The target was an ImmA/IrrE family metallo-endopeptidase from Sporomusaceae: MNIPLRIRNLIKRHDTNDPYKIAKELGITVLAVELPERTYGIFKRVLGRKYVLVNDSLPEGIQRFIVAHELGHFLMHPGYSYYRMENRGYYASTKKEEEADQFALLLLKNNM

The starting nanobody, numbered sequentially along its chain, was: EVQLVESGGGLVQAGGSLRLSCVASGIDISKYLLAWYRQPPGNERDWVATIIGERTMYADSVKGRFTVSRDNAKNTLYLQMNSLEPEDTATYYCWDLNNDIWGQGTLVTVSS

All structures and changes in binding described here were predicted, not measured.

The first variant, p.Leu97Tyr in the binder's CDR3, scored above the starting design. Leucine had rested against the target's Leu108; tyrosine kept that contact and also reached Gly61. A helical glycine leaves room on a surface, which the larger ring probably filled. This variant became the working design.

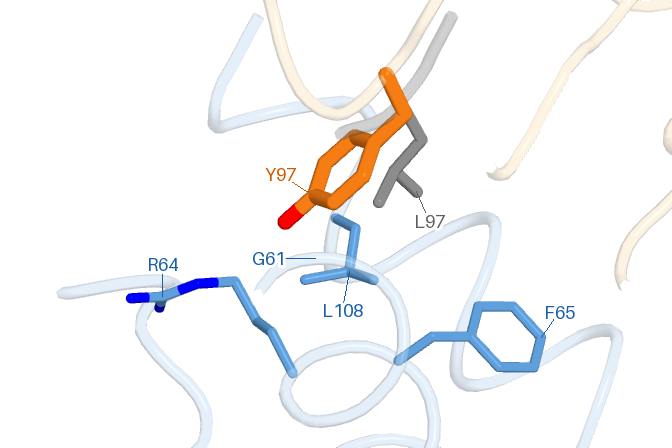
The p.Leu97Tyr edit near target Gly61, Arg64, Phe65 and Leu108, with the old side chain gray, the new one orange and target residues blue. Dashes in these pictures mark polar contacts in a single prediction; the discussion ignores those that don't recur across predictions.

With p.Tyr32Leu + p.Arg55Tyr, the nanobody scored far below the working design, and no reliable complex emerged. In CDR1, Tyr32 had only grazed the target's Ile62. In CDR2, Arg55 had formed salt bridges with target Glu97 and Asp101, lain against Met85 and hydrogen-bonded to the Glu86 backbone. Losing that positive charge seemed the likelier cause, although the edits came together.

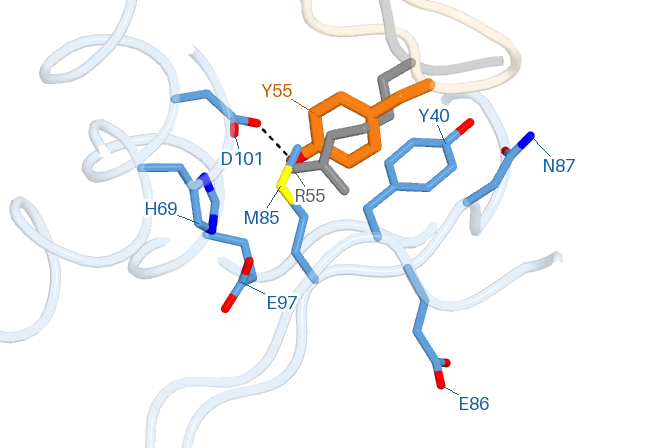
The p.Arg55Tyr edit near target Met85, Glu86, Glu97 and Asp101.

The CDR3 edit p.Asp100Asn was expected to give a stronger binder, and it was kept. Both side chains merely brushed the target's Met112, and the binder's Tyr97 lost its contact with Gly61, so the contacts did not explain the gain. Removing a negative charge may have helped near a partly acidic surface.

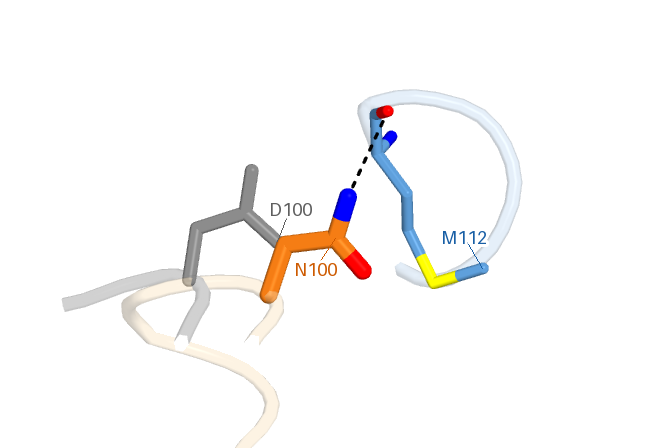
The p.Asp100Asn edit beside target Met112.

Next, p.Glu54Gly in CDR2 scored far below the working design. Glu54 had paired with the target's Arg38, leaned on the loop residues Asn87 and Arg88, and hydrogen-bonded to Asn87 through its own backbone. With glycine, the nanobody could not be placed with confidence. The edit removed an acid from a basic neighborhood and may also have loosened CDR2.

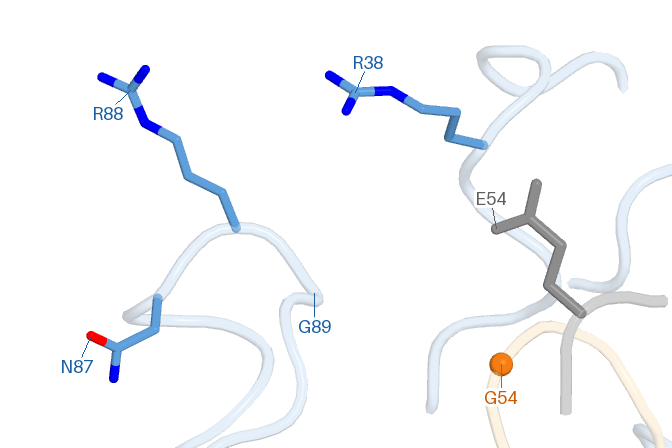
The p.Glu54Gly edit near target Arg38, Asn87, Arg88 and Gly89.

A weaker binder was expected from p.Met57His, also in CDR2. Methionine had touched the target's Asp101; histidine hydrogen-bonded to it and reached Glu98 and Leu105 as well. But the nanobody shifted, and its Glu54 lost hold of Arg38 and Asn87. The rigid ring apparently made its new contacts at the expense of existing ones.

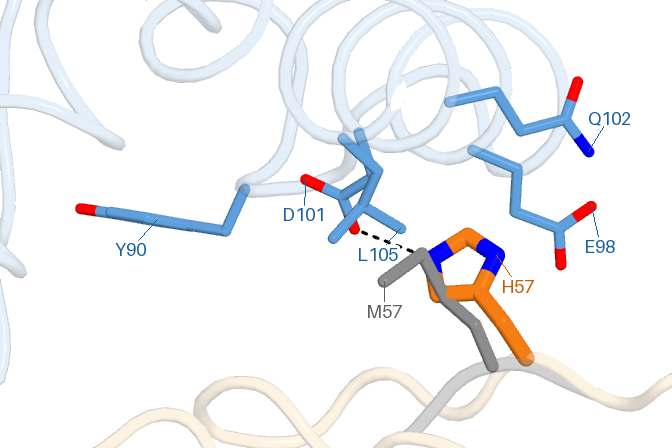
The p.Met57His edit near target Glu98, Asp101, Gln102 and Leu105.

The CDR2 pair p.Ile52Leu + p.Thr56Ile scored above the working design and replaced it. Ile52 had sat against the target's Ile62 and Phe65, and leucine added Tyr40, while position 56 made no lasting contact before or after. Elsewhere, the binder's Glu54 gained a backbone-to-backbone hydrogen bond with Gly89, and its Lys63 a salt bridge with Glu98. Leucine's shape may have suited the hydrophobic patch better, but neither edit was tested alone.

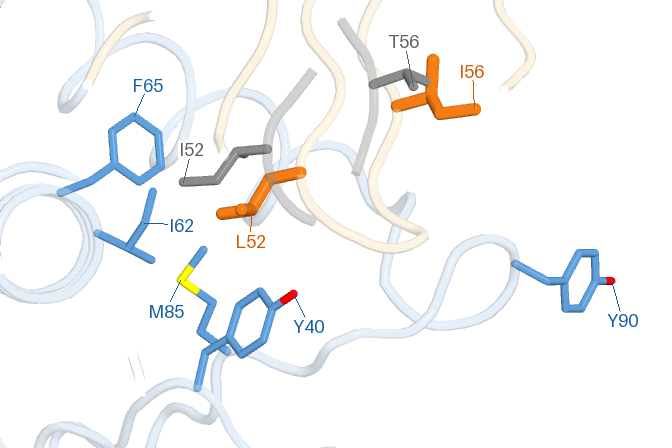
The p.Ile52Leu + p.Thr56Ile edits with target Tyr40, Ile62, Phe65, Met85 and Tyr90.

The variant p.Leu33Asn + p.Leu52Pro was expected to be a much weaker binder, and its placement was uncertain. Leu33 in CDR1 had covered the target's Phe65, which Leu52 shared along with Tyr40 and Ile62. Asparagine brought a polar group to this greasy surface, and proline constrained the CDR2 backbone. Either could have been responsible.

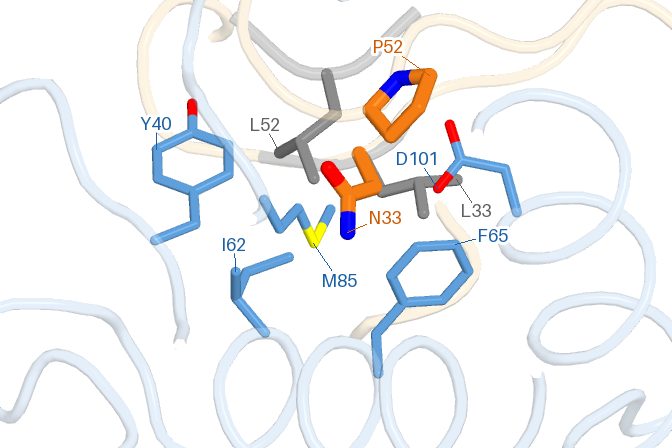
The p.Leu33Asn + p.Leu52Pro variant laid onto the earlier design's pose, near target Tyr40, Ile62 and Phe65.

Combining p.Leu52Ala + p.Tyr97Phe gave a score far below the working design, with no dependable binding mode. Alanine was presumably too short to span the target's Tyr40, Ile62 and Phe65. Tyr97, by then, had been hydrogen-bonding to the Gly61 backbone as well as contacting Gly61 and Leu108, and phenylalanine lacks the hydroxyl for that bond. The two costs could not be separated.

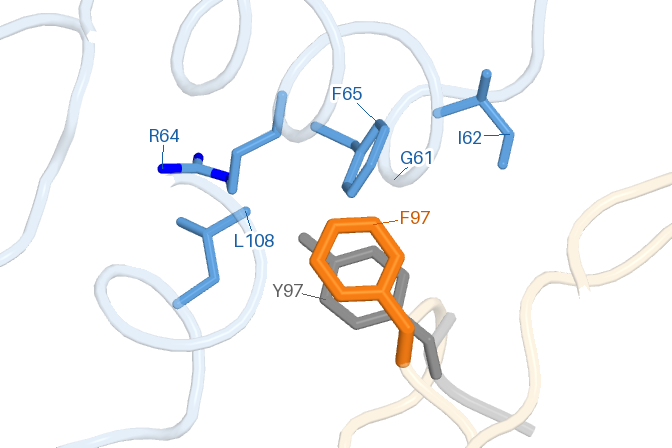
The p.Tyr97Phe edit near target Gly61, Ile62, Phe65 and Leu108.

The edit p.Met57Thr was expected to make a stronger binder, and it joined the working design. Methionine had lain along the target's Glu98, Asp101 and Gln102. Threonine gave up Gln102 but hydrogen-bonded to Asp101. The binder's framework Trp47 picked up Glu98 and Gln102, while its Leu52 lost Phe65 and gained a backbone hydrogen bond to Tyr40. Histidine had also bonded to Asp101, so threonine's advantage probably lay in doing so with little bulk.

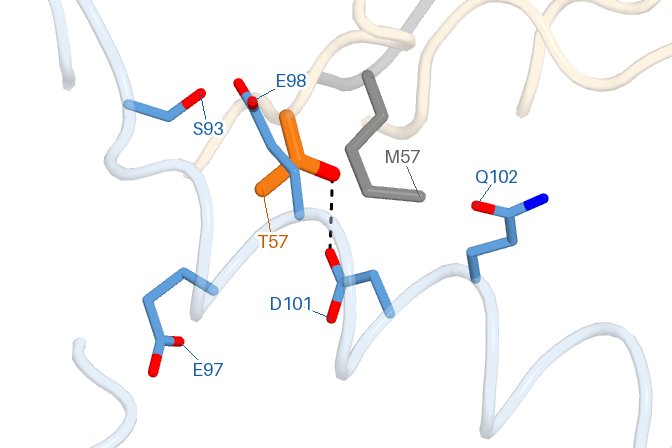
The p.Met57Thr edit near target Glu97, Glu98, Asp101 and Gln102.

In CDR1, p.Leu34Met scored about level with the working design and was not adopted. Neither residue engaged the target consistently, so exchanging one hydrophobic side chain for another apparently mattered little.

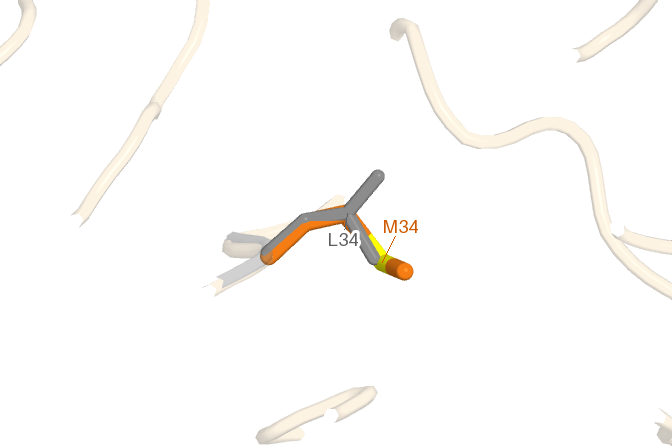
The p.Leu34Met edit, with no target residue close enough to be drawn.

Then came p.Arg55Asn, which scored far below the working design and yielded no trustworthy complex. Arginine had stretched along the target's Tyr40 and Met85 to pair with Glu97 and Asp101. Asparagine is short and neutral. Made alone, this edit supported the inference that the position needed both reach and positive charge.

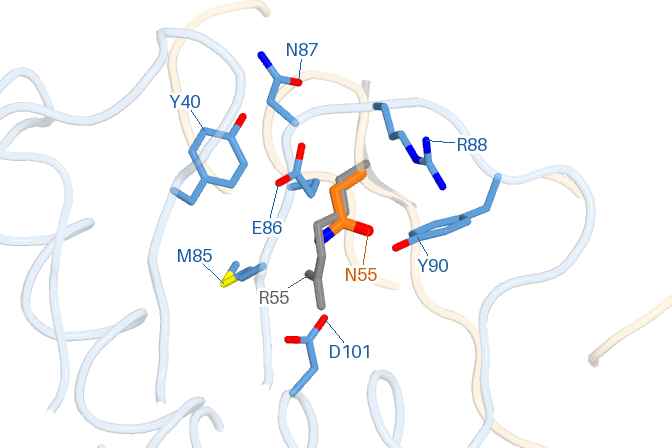
The p.Arg55Asn variant laid onto the earlier design's pose, near target Tyr40, Met85 and Asp101.

With p.Tyr97Val, a weaker binder was expected. Tyrosine had by now settled among the target's Gly61, Ile62, Phe65 and Leu108, with its hydrogen bond to the Gly61 backbone. Valine touched only Leu105. The binder's Tyr37, Thr50 and Trp95 found new contacts at Leu105 or Leu108, but these seemingly could not replace a ring that bridged the two helices.

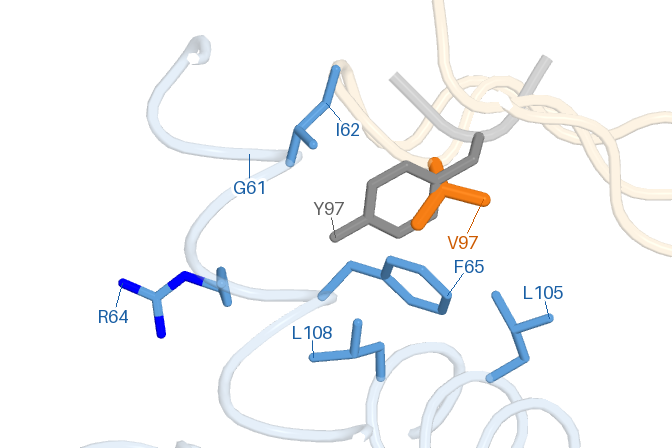
The p.Tyr97Val edit near target Gly61, Ile62, Phe65, Leu105 and Leu108.

The CDR2 variant p.Glu54Arg + p.Tyr58Val scored far below the working design. Arg54 preserved the backbone hydrogen bonds to the target's Asn87 and Gly89, but lost the contact with Arg88 and put a positive charge close to Arg38. Tyr58 had hydrogen-bonded through its backbone to Glu98, which valine hardly reached. Charge repulsion was a plausible cause, though both edits may have contributed.

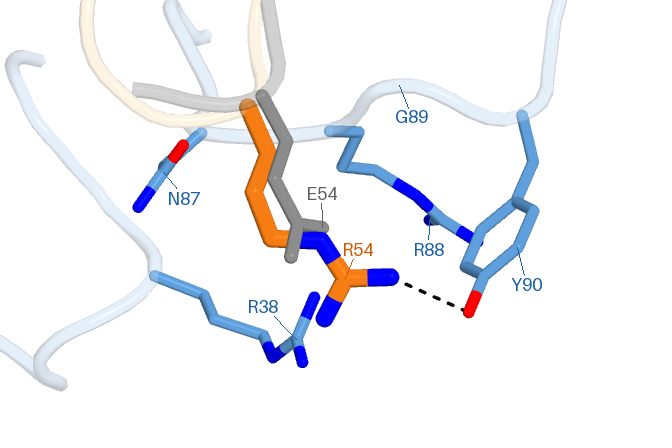
The p.Glu54Arg edit near target Arg38, Asn87, Arg88 and Gly89.

A much weaker binder was expected from p.Gly53Leu + p.Tyr97Asn. In CDR2, leucine pressed against the target's Tyr40 and Asn87, which glycine had only skimmed. Asn97, however, lost the hydrogen bond to Gly61 and scarcely touched the residues that tyrosine had covered. That loss echoed the valine result, but crowding at position 53 could not be excluded.

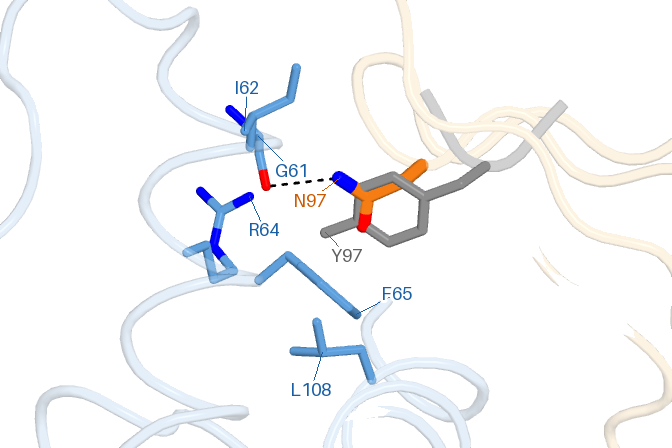
The p.Tyr97Asn edit near target Gly61, Ile62, Phe65 and Leu108.

On its own, p.Leu33Lys scored far below the working design. Leucine had rested on the target's Phe65; with lysine, no convincing arrangement was found. Burying a charge costs its favorable interactions with water, which suggested that this position needed a nonpolar side chain.

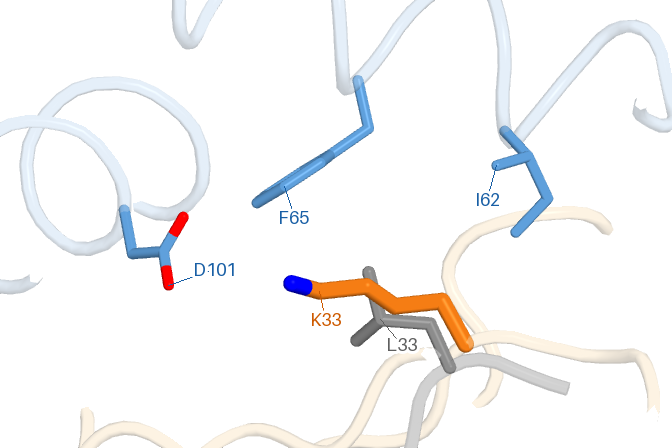
The p.Leu33Lys edit near target Ile62, Phe65 and Asp101.

The single edit p.Tyr97Arg was expected to produce a far weaker binder, and the complex could not be modelled reliably. Arginine had the length to reach the target's Gly61, but probably made a poor substitute for an aromatic ring against Ile62, Phe65 and Leu108.

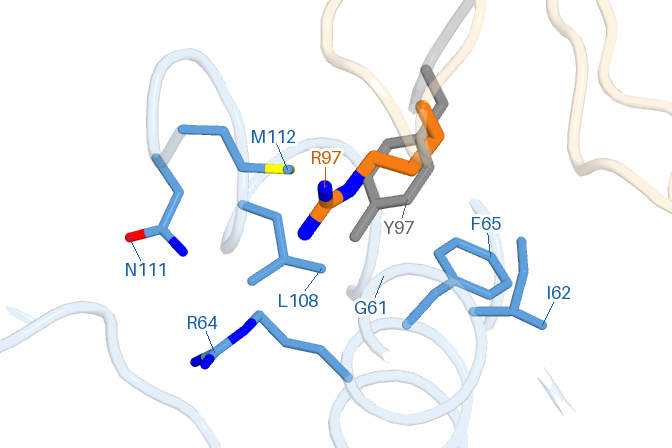
The p.Tyr97Arg edit near target Gly61, Arg64, Phe65 and Leu108.

The combination p.Thr50Ala + p.Tyr97Arg scored far below the working design. In CDR2, Thr50 had lightly touched the target's Asp101 and Leu105, and alanine settled against Leu105. Arg97 kept only Leu108 and lay near the like-charged Arg64. The nanobody moved, losing backbone hydrogen bonds to Tyr40 and Gly89. Since Arg97 alone had fared badly, it could account for the drop, perhaps through repulsion.

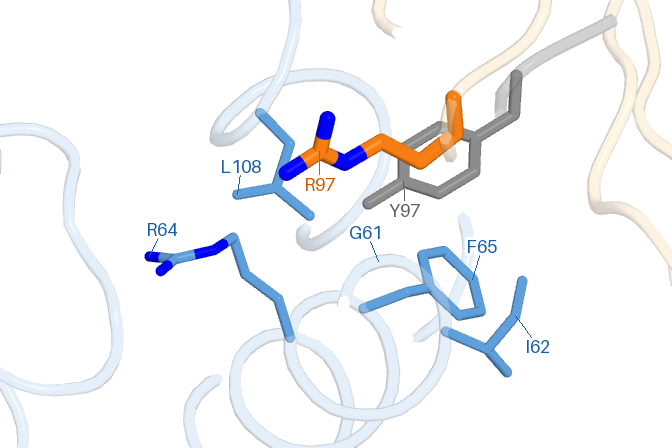
The p.Tyr97Arg edit of this combination, near target Gly61, Arg64, Phe65 and Leu108.

For p.Thr50His, the expectation was a weaker binder. Histidine turned threonine's faint contacts into firm ones with the target's Asp101 and Leu105, including a hydrogen bond to Asp101. Yet the binder's Leu52 and Glu54 lost their backbone bonds to Tyr40 and Gly89, and its Trp47 lost Glu98. As at position 57, a histidine near Asp101 seemed to disturb more than it contributed.

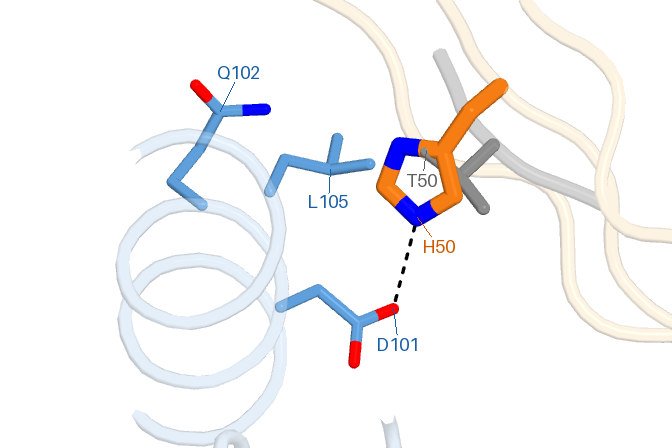
The p.Thr50His edit near target Asp101, Gln102 and Leu105.

The best design overall carried p.Ile52Leu + p.Thr56Ile + p.Met57Thr + p.Leu97Tyr + p.Asp100Asn. It scored far above the start, with a confidently predicted interface, and its sequence was: EVQLVESGGGLVQAGGSLRLSCVASGIDISKYLLAWYRQPPGNERDWVATILGERITYADSVKGRFTVSRDNAKNTLYLQMNSLEPEDTATYYCWDYNNNIWGQGTLVTVSS

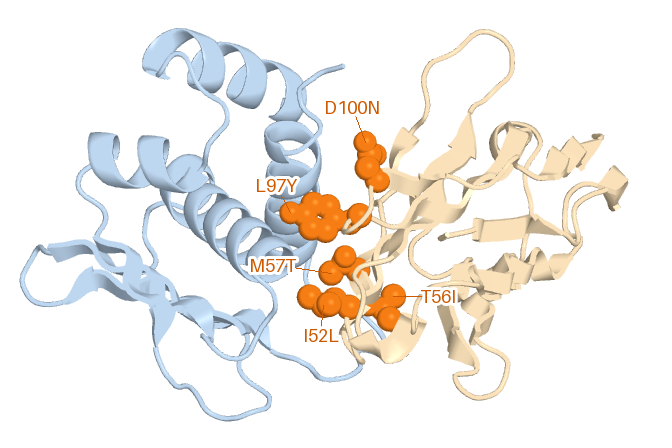
The whole final complex, with the target pale blue, the binder pale orange and side chains that differ from the start as orange spheres.

So what did this target want? On its hydrophobic surface, the predictions favored tyrosine at binder position 97, spanning Ile62, Phe65 and Leu108 and bonding to the Gly61 backbone. They favored leucine at 33 against Phe65 and, on evidence from paired edits, leucine at 52 against Tyr40 and Ile62. The binder's Trp47 and Trp95, never varied, covered Leu105.

At the target's acidic helix, they favored arginine at 55 for Glu97 and Asp101 and a small hydrogen-bonding threonine at 57, with the binder's Lys63 pairing with Glu98. Beside the target's Arg38 and Arg88, they favored glutamate at 54, whose backbone held Asn87 and Gly89. Asparagine was preferred to aspartate at 100, for unclear reasons.

The predictions argued against positive charge at 33 or 97 and probably at 54, against shortening the side chains at 54, 55 or 97, and against histidine at 50 or 57, where new contacts came at the cost of CDR2's hold on the target.